# Nanobody replacements at the surface of a MafI family immunity protein

The binder covered a mostly helical surface of a MafI family immunity protein from Actinomycetes, formed by the N-terminal stretch and a later segment of the chain. Small and nonpolar side chains lay there among charged ones. All structures and binding effects were predicted from modelled interfaces, and none was measured.

Target sequence, possibly one domain of the protein: MSPEEYLGAVKAVAWEAADYLPAERLAEVHSLIDHGEPAEGLCSLAWAIVNEQVQVPAALINAIYEFTAEVIEDEFMPTDLRKFQLSDGGR

Starting nanobody: EVQLQASGGGLVQPGGSLRLSCAASGISSNFAQLSWYRQAPGKQREVVATISFLGITKYQDSVEGRFTISRDMAKNTVYLQMNSLKPEDTAVYFCNAIVFTLEELNYWGQGTQVTVSS

In silico complex, binder last:
Amino acid sequence: MSPEEYLGAVKAVAWEAADYLPAERLAEVHSLIDHGEPAEGLCSLAWAIVNEQVQVPAALINAIYEFTAEVIEDEFMPTDLRKFQLSDGGR
Amino acid sequence: EVQLQASGGGLVQPGGSLRLSCAASGISSNFAQLSWYRQAPGKQREVVATISFLGITKYQDSVEGRFTISRDMAKNTVYLQMNSLKPEDTAVYFCNAIVFTLEELNYWGQGTQVTVSS
Repeated sequence: MSPEEYLGAVKAVAWEAADYLPAERLAEVHSLIDHGEPAEGLCSLAWAIVNEQVQVPAALINAIYEFTAEVIEDEFMPTDLRKFQLSDGGR
Repeated sequence: EVQLQASGGGLVQPGGSLRLSCAASGISSNFAQLSWYRQAPGKQREVVATISFLGITKYQDSVEGRFTISRDMAKNTVYLQMNSLKPEDTAVYFCNAIVFTLEELNYWGQGTQVTVSS
């Protein structure tokens, strides 16, 4: 995946998250992405989901893991993100 | 050089069904958001259905339960299955793609006419 394609995917994930989280919780996510830290932006998104205690589609959580893998160390990610997955699959 | 080609419109009786297709070419990634819009004579263009990058669908209230948007990722094609058609669904239908790259790009296809009449 090219850097441009990666950035586009991350932007799309963050854009989708606006359906589930208030804009003030997403401000840091967008700032990180816009300033060249897209994986860190998705890490911030994972914490926003947990801290706001919102249920989100499985597809959103899967994308967060996919696009932070091998960039964000596991210790910086929330350990309980999957608890906030909607129960009937997020297709 | 992104091109969107919509097809599948036609004349159908009330209660009938149609399936619209919109093939996207020139898009190098699977990160497009795809939508169907419609425009009736003398009306403003309105969103009918959207399918997101993550595959999450949204519908205008008046079509929910009757219309289904879907996407074939391998063909970069979006579909609109329209069931239980009503005269008020008569419009030109357009597809739209938003591509998330370094910049947000917005593309429109040519319309396809759907006419629901006895």

Numbering is sequential along each chain rather than by an antibody scheme. Each step altered the best binder so far, the incumbent, and was compared with it.

## The aromatic contacts and their neighbours

Step 1 made F53N in CDR2, where Phe53 lay against target Ala9, Ala12, Val13 and Phe67. The predicted interface became weaker. Asn53 reached only Ala12, suggesting that a short polar side chain could not cover this nonpolar patch.

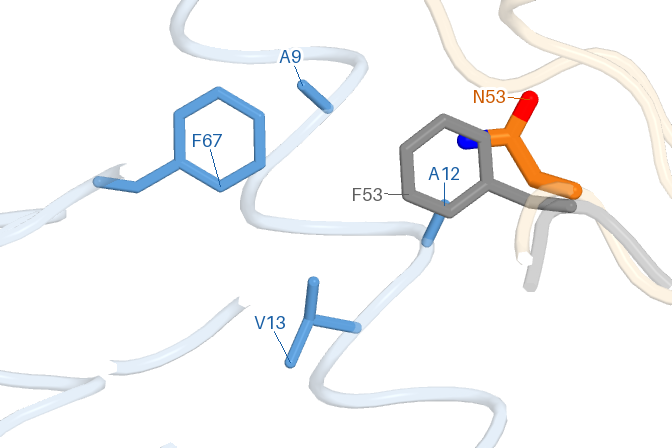
F53N is shown beside target Ala9, Ala12, Val13 and Phe67, with the old side chain gray, the new one orange and the target blue. Each close-up shows one of several predicted models, with close polar atoms joined by dashes; some don't hold up in repeat predictions, and the text doesn't count them.

Step 2 combined F53Y with L54F. Beside Phe53 and its nonpolar patch, binder Leu54 touched target Glu16, Ala59 and Leu60. The pair was predicted to make a far poorer binder. The variant could not be placed reliably, so crowding by the enlarged side chains remained a conjecture.

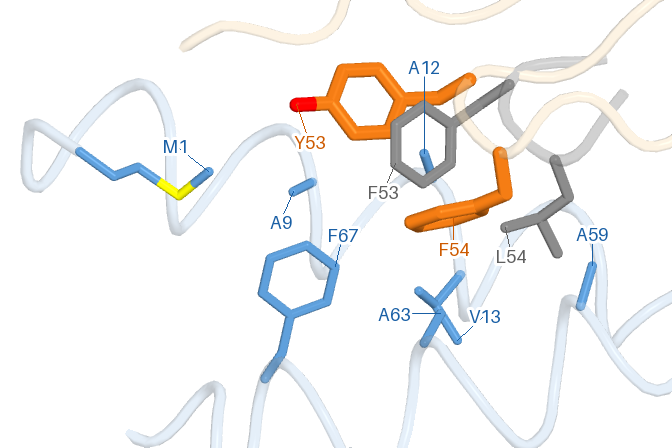
F53Y and L54F are shown near target Ala9, Val13, Ala59 and Phe67.

Step 3 introduced F31E in CDR1 and F100H in CDR3. Phe31 touched target Met1 and Ala9, while Phe100 covered target Gly8, Lys11, Ala12 and Trp15. The modelled complex was likely far looser, and its geometry was uncertain. Making both nonpolar contacts polar may have been costly, but their effects could not be separated.

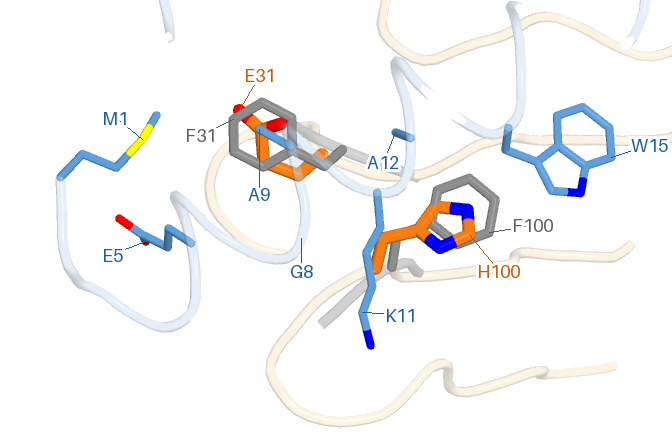
F31E and F100H are shown with target Met1, Ala9, Lys11 and Trp15.

## The CDR3 loop

Step 4 made L102Y and E104I. Leu102 formed a backbone hydrogen bond with target Lys11, and Glu104 had no consistent partner. Predicted affinity rose, and the variant became the incumbent. Tyr102 kept the bond and lay against target Glu4 and Leu7, Ile104 met target Trp15, and binder Thr101 also reached Glu4. The added packing probably explained the gain, though either replacement could have supplied it.

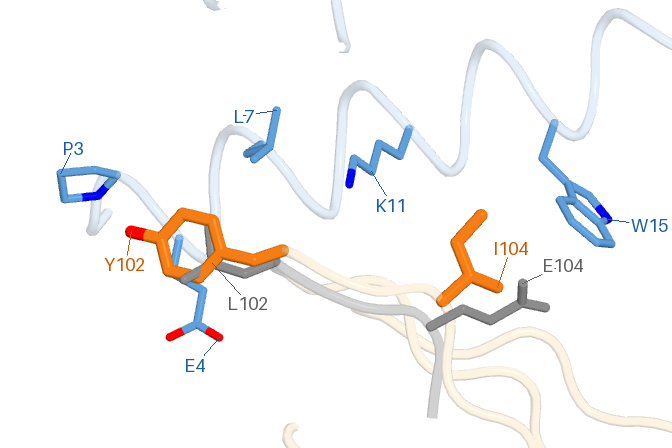
L102Y and E104I are shown with target Glu4, Leu7, Lys11 and Trp15.

Step 5 paired F100Y with Y102T, altering the rings that covered the target's Gly8 to Trp15 stretch and its Glu4 and Leu7, respectively. Predicted binding was severely impaired. Tyr100 lost Lys11, Thr102 retained only the backbone bond, and binder Thr101 left Glu4. Reduced coverage of the helix was a plausible cause.

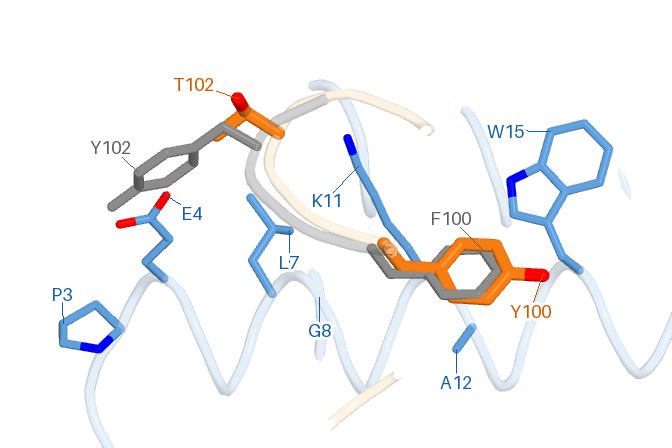
F100Y and Y102T are shown with target Glu4, Leu7, Lys11 and Trp15.

## Around target Glu16

Step 6 made L54V, where the incumbent's leucine touched target Glu16, Ala59, Leu60 and Ala63. The computed interface weakened. Val54 kept only Glu16 and Ala59, while binder Phe31 lost target Met1 and Thr101 lost target Glu4. Valine apparently gave up reach without offering anything in exchange.

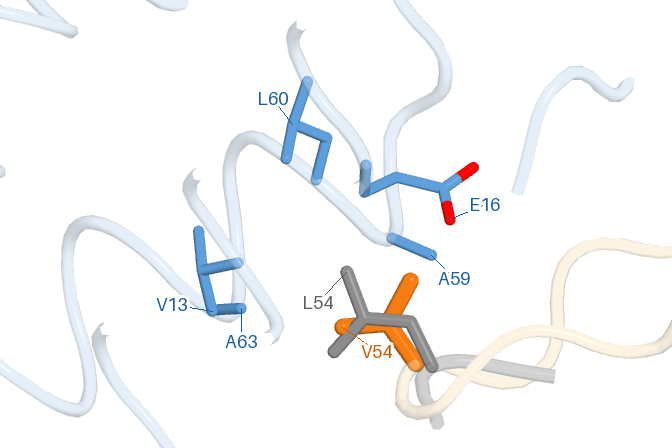
L54V is shown with target Glu16, Ala59, Leu60 and Ala63.

Step 7 introduced Q33R in CDR1 together with L54Y. Gln33 was hydrogen bonded to target Trp15, and Leu54 sat between target Glu16 and the Ala59 to Ala63 segment. The prediction was for a much poorer binder. Arg33 formed salt bridges with target Glu16 and Asp19, but Tyr54 shifted to target Val13, Ala63 and Phe67, and binder Ser52 lost its hydrogen bond to Glu16. The new charge pairs apparently could not offset this rearrangement.

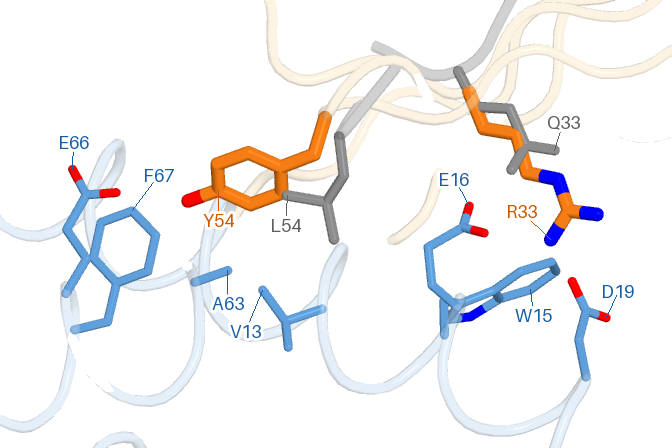
Q33R and L54Y are shown with target Trp15, Glu16, Asp19 and Phe67.

Step 8 made S52N and I56L in CDR2. Ser52 was hydrogen bonded to target Glu16, and Ile56 touched target Glu16, Pro57 and Ala59. The modelled complex was likely about as tight as before, and the incumbent stayed. Both new residues reproduced the old contacts, probably because their chemistry was similar, although binder Leu54 lost Glu16.

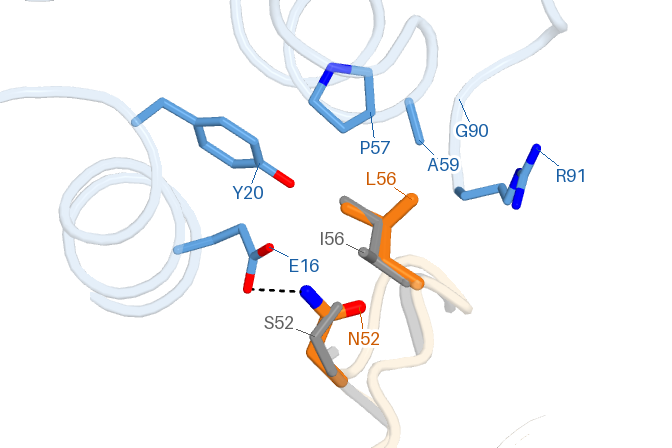
S52N and I56L are shown with target Glu16, Pro57 and Ala59.

## Along the target's N-terminal helix

Step 9 combined F53Y with T101G. Phe53 touched target Ala9, Ala12 and Phe67, while Thr101 touched target Glu4 and bonded to Lys11 through the backbone. Computed affinity rose, and both replacements were carried forward. Tyr53 added target Val13, and Gly101 kept the backbone bond. Binder Tyr102 gained a backbone bond to Glu4 and Gln33 rested against target Trp15, although Phe31 lost target Met1, Glu5 and Ala9.

Glycine may have let CDR3 settle closer, but neither replacement was isolated. The acceptance of Tyr53 here pointed to L54F as the likelier liability in step 2.

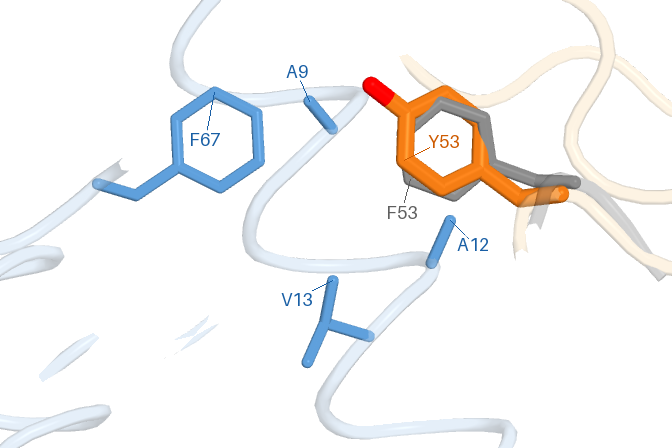
F53Y is shown with target Ala9, Ala12, Val13 and Phe67.

Step 10 made F100K and Y102E. Phe100 covered target Gly8, Lys11, Ala12 and Trp15, and Tyr102 engaged target Glu4 and Leu7. Predicted binding was greatly impaired. Lys100 retained only Trp15, and Glu102 merely grazed Lys11. Binder Gly101 lost its backbone bond, and Tyr53 left target Val13 and Phe67. Flexible charged side chains seemed poor substitutes for the rings, particularly as each lay near a like charge.

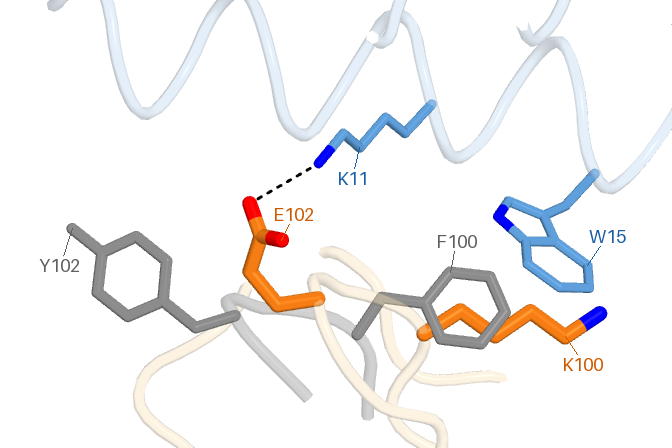
F100K and Y102E are shown with target Lys11 and Trp15, with the old binder superposed on the new pose.

Step 11 made S28A in CDR1, where the serine only brushed target Glu5. The predicted interface became neither stronger nor weaker, and the incumbent stood. Ala28 had no lasting contact, and binder Tyr53 lost target Phe67. The serine had probably contributed little.

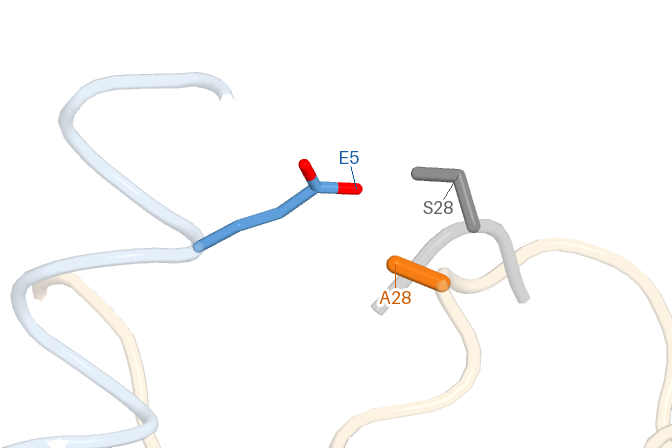
S28A is shown with target Glu5.

Step 12 paired S52G with F100K, replacing the serine bonded to target Glu16 and the ring spanning target Gly8 to Trp15. A far poorer binder was predicted. Gly52 scarcely reached Glu16, and Lys100 kept Lys11 and Trp15 but uncovered Gly8 and Ala12. Binder Tyr53 gained a backbone bond to Glu16, while Tyr102 lost its bond to target Glu4. The parallel with step 10 implicated F100K, although it was never tested alone.

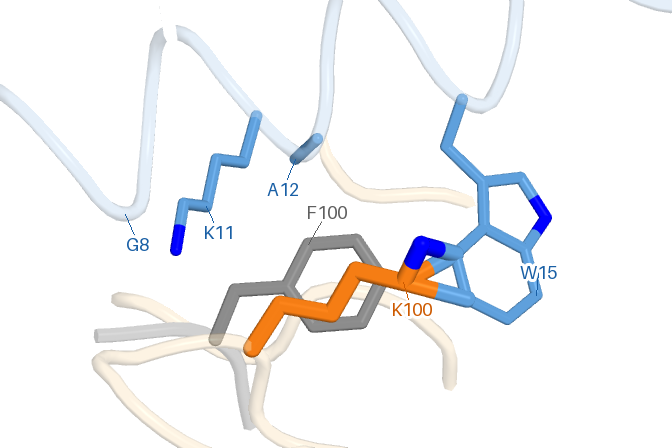
F100K is shown with target Gly8, Lys11, Ala12 and Trp15.

## CDR2 and the edge of CDR1

Step 13 made S52K, again replacing the hydroxyl bonded to target Glu16. The modelled complex was likely no different in strength, and Ser52 was retained. Lys52 lay along target Trp15 and Glu16 and formed a salt bridge with Asp19, while binder Tyr53 gained a backbone bond to Glu16. These contacts may simply have balanced the lost serine bond.

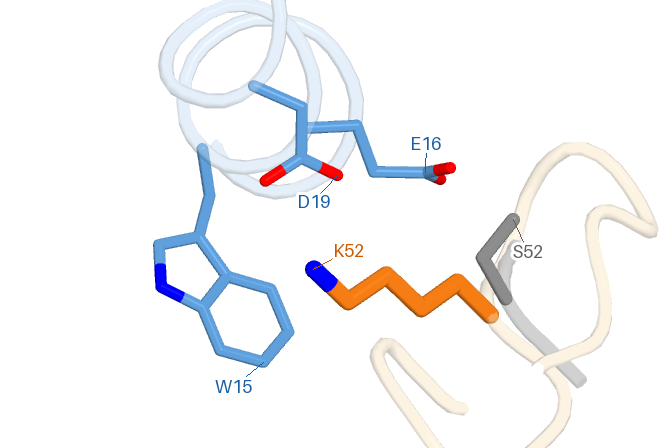
S52K is shown with target Trp15, Glu16 and Asp19.

Step 14 made S29L in CDR1, at a position with no consistent target contact. Predicted affinity rose, giving a new incumbent. Leu29 also stayed clear of the target, but binder Phe31 regained target Glu5 and Ala9. Binder Gln33 exchanged packing for a hydrogen bond with target Trp15, and Tyr53 lost target Phe67. The effect was presumably indirect, perhaps through the shape of CDR1.

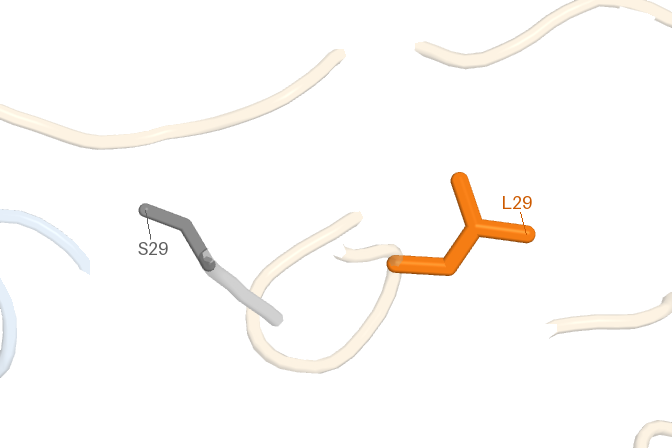
S29L is shown with the old binder superposed on the new pose and no target residue close enough to draw.

Step 15 made L54T, where leucine touched target Glu16, Ala59 and Leu60. Predicted binding was preserved, and the incumbent remained. Thr54 lost Leu60 but formed a hydrogen bond with Glu16, against which binder Ser52 now also rested. The hydroxyl may have compensated for the shorter reach, as the similarly sized valine could not.

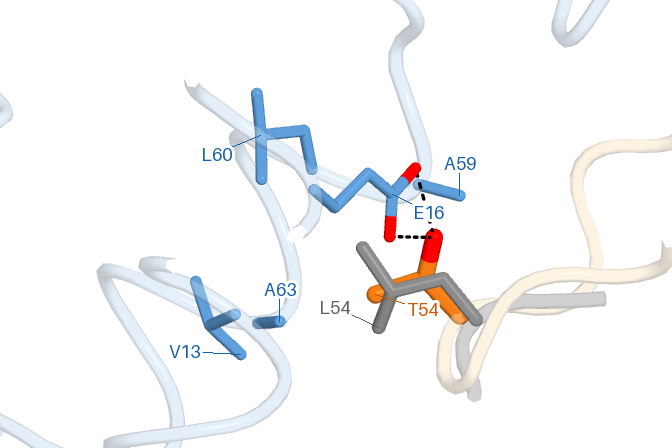
L54T is shown with target Glu16, Ala59 and Leu60.

Step 16 combined L54P with Y102R. Leu54 touched target Glu16, Ala59 and Leu60, while Tyr102 lay against target Glu4 and Leu7 and made backbone bonds to Glu4 and Lys11. The predicted interface became far weaker. No dependable placement emerged, so distortion of CDR2 by proline and loss of the tyrosine ring both remained possible causes.

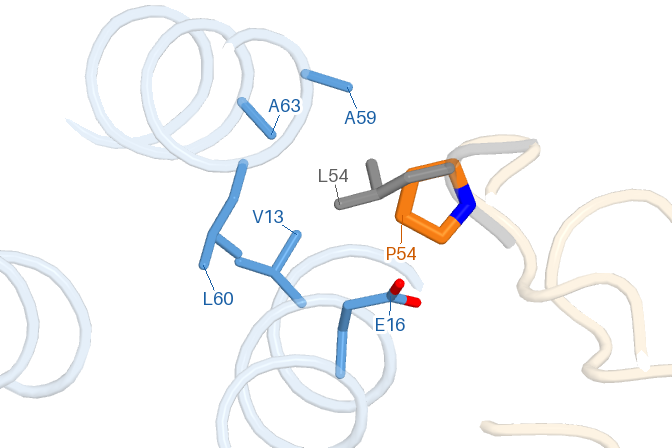
L54P is shown with target Glu16, Ala59 and Leu60, with the variant superposed on the earlier design's pose.

## The whole interface

The best design came from step 14 and carried S29L, F53Y, T101G, L102Y and E104I. It was predicted to bind far better than the starting nanobody, with a confidently modelled interface.

Final sequence: EVQLQASGGGLVQPGGSLRLSCAASGISLNFAQLSWYRQAPGKQREVVATISYLGITKYQDSVEGRFTISRDMAKNTVYLQMNSLKPEDTAVYFCNAIVFGYEILNYWGQGTQVTVSS

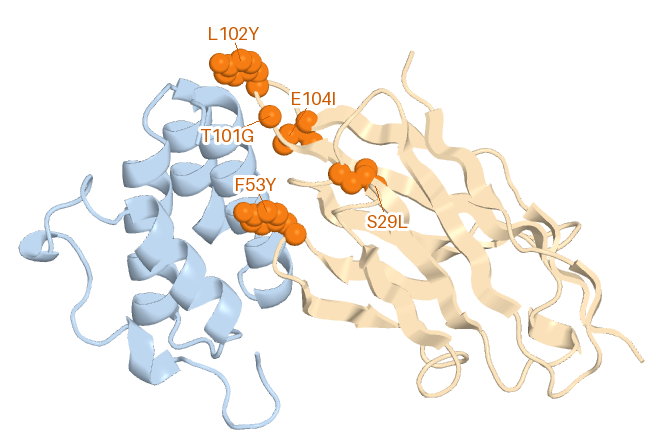
The final complex is shown with the target pale blue, the binder pale orange and the side chains that differ from the start as orange spheres.

The predictions favored aromatic coverage of the target's N-terminal helix: binder Phe100 over Gly8, Lys11, Ala12 and Trp15, tyrosine or phenylalanine at 53 over Ala9 and Ala12, and Phe31 near Met1 and Ala9. In CDR3 they favored Gly101 and Tyr102, with backbone bonds to target Lys11 and Glu4, and nonpolar Ile104 beside target Trp15, which binder Ile98 and Gln33 also contacted. Leucine was preferred at 29, outside the direct interface.

Around target Glu16, the models accepted leucine or threonine at binder position 54, serine, asparagine or lysine at 52, and isoleucine or leucine at 56, while binder Lys58 paired with target Asp19. They disfavored asparagine at 53 and valine at 54. On the evidence of paired replacements only, they also argued against aromatic residues or proline at 54, and against polar or charged substitutes for the rings at 31, 100 and 102. New salt bridges brought no predicted gain in the variants that formed them.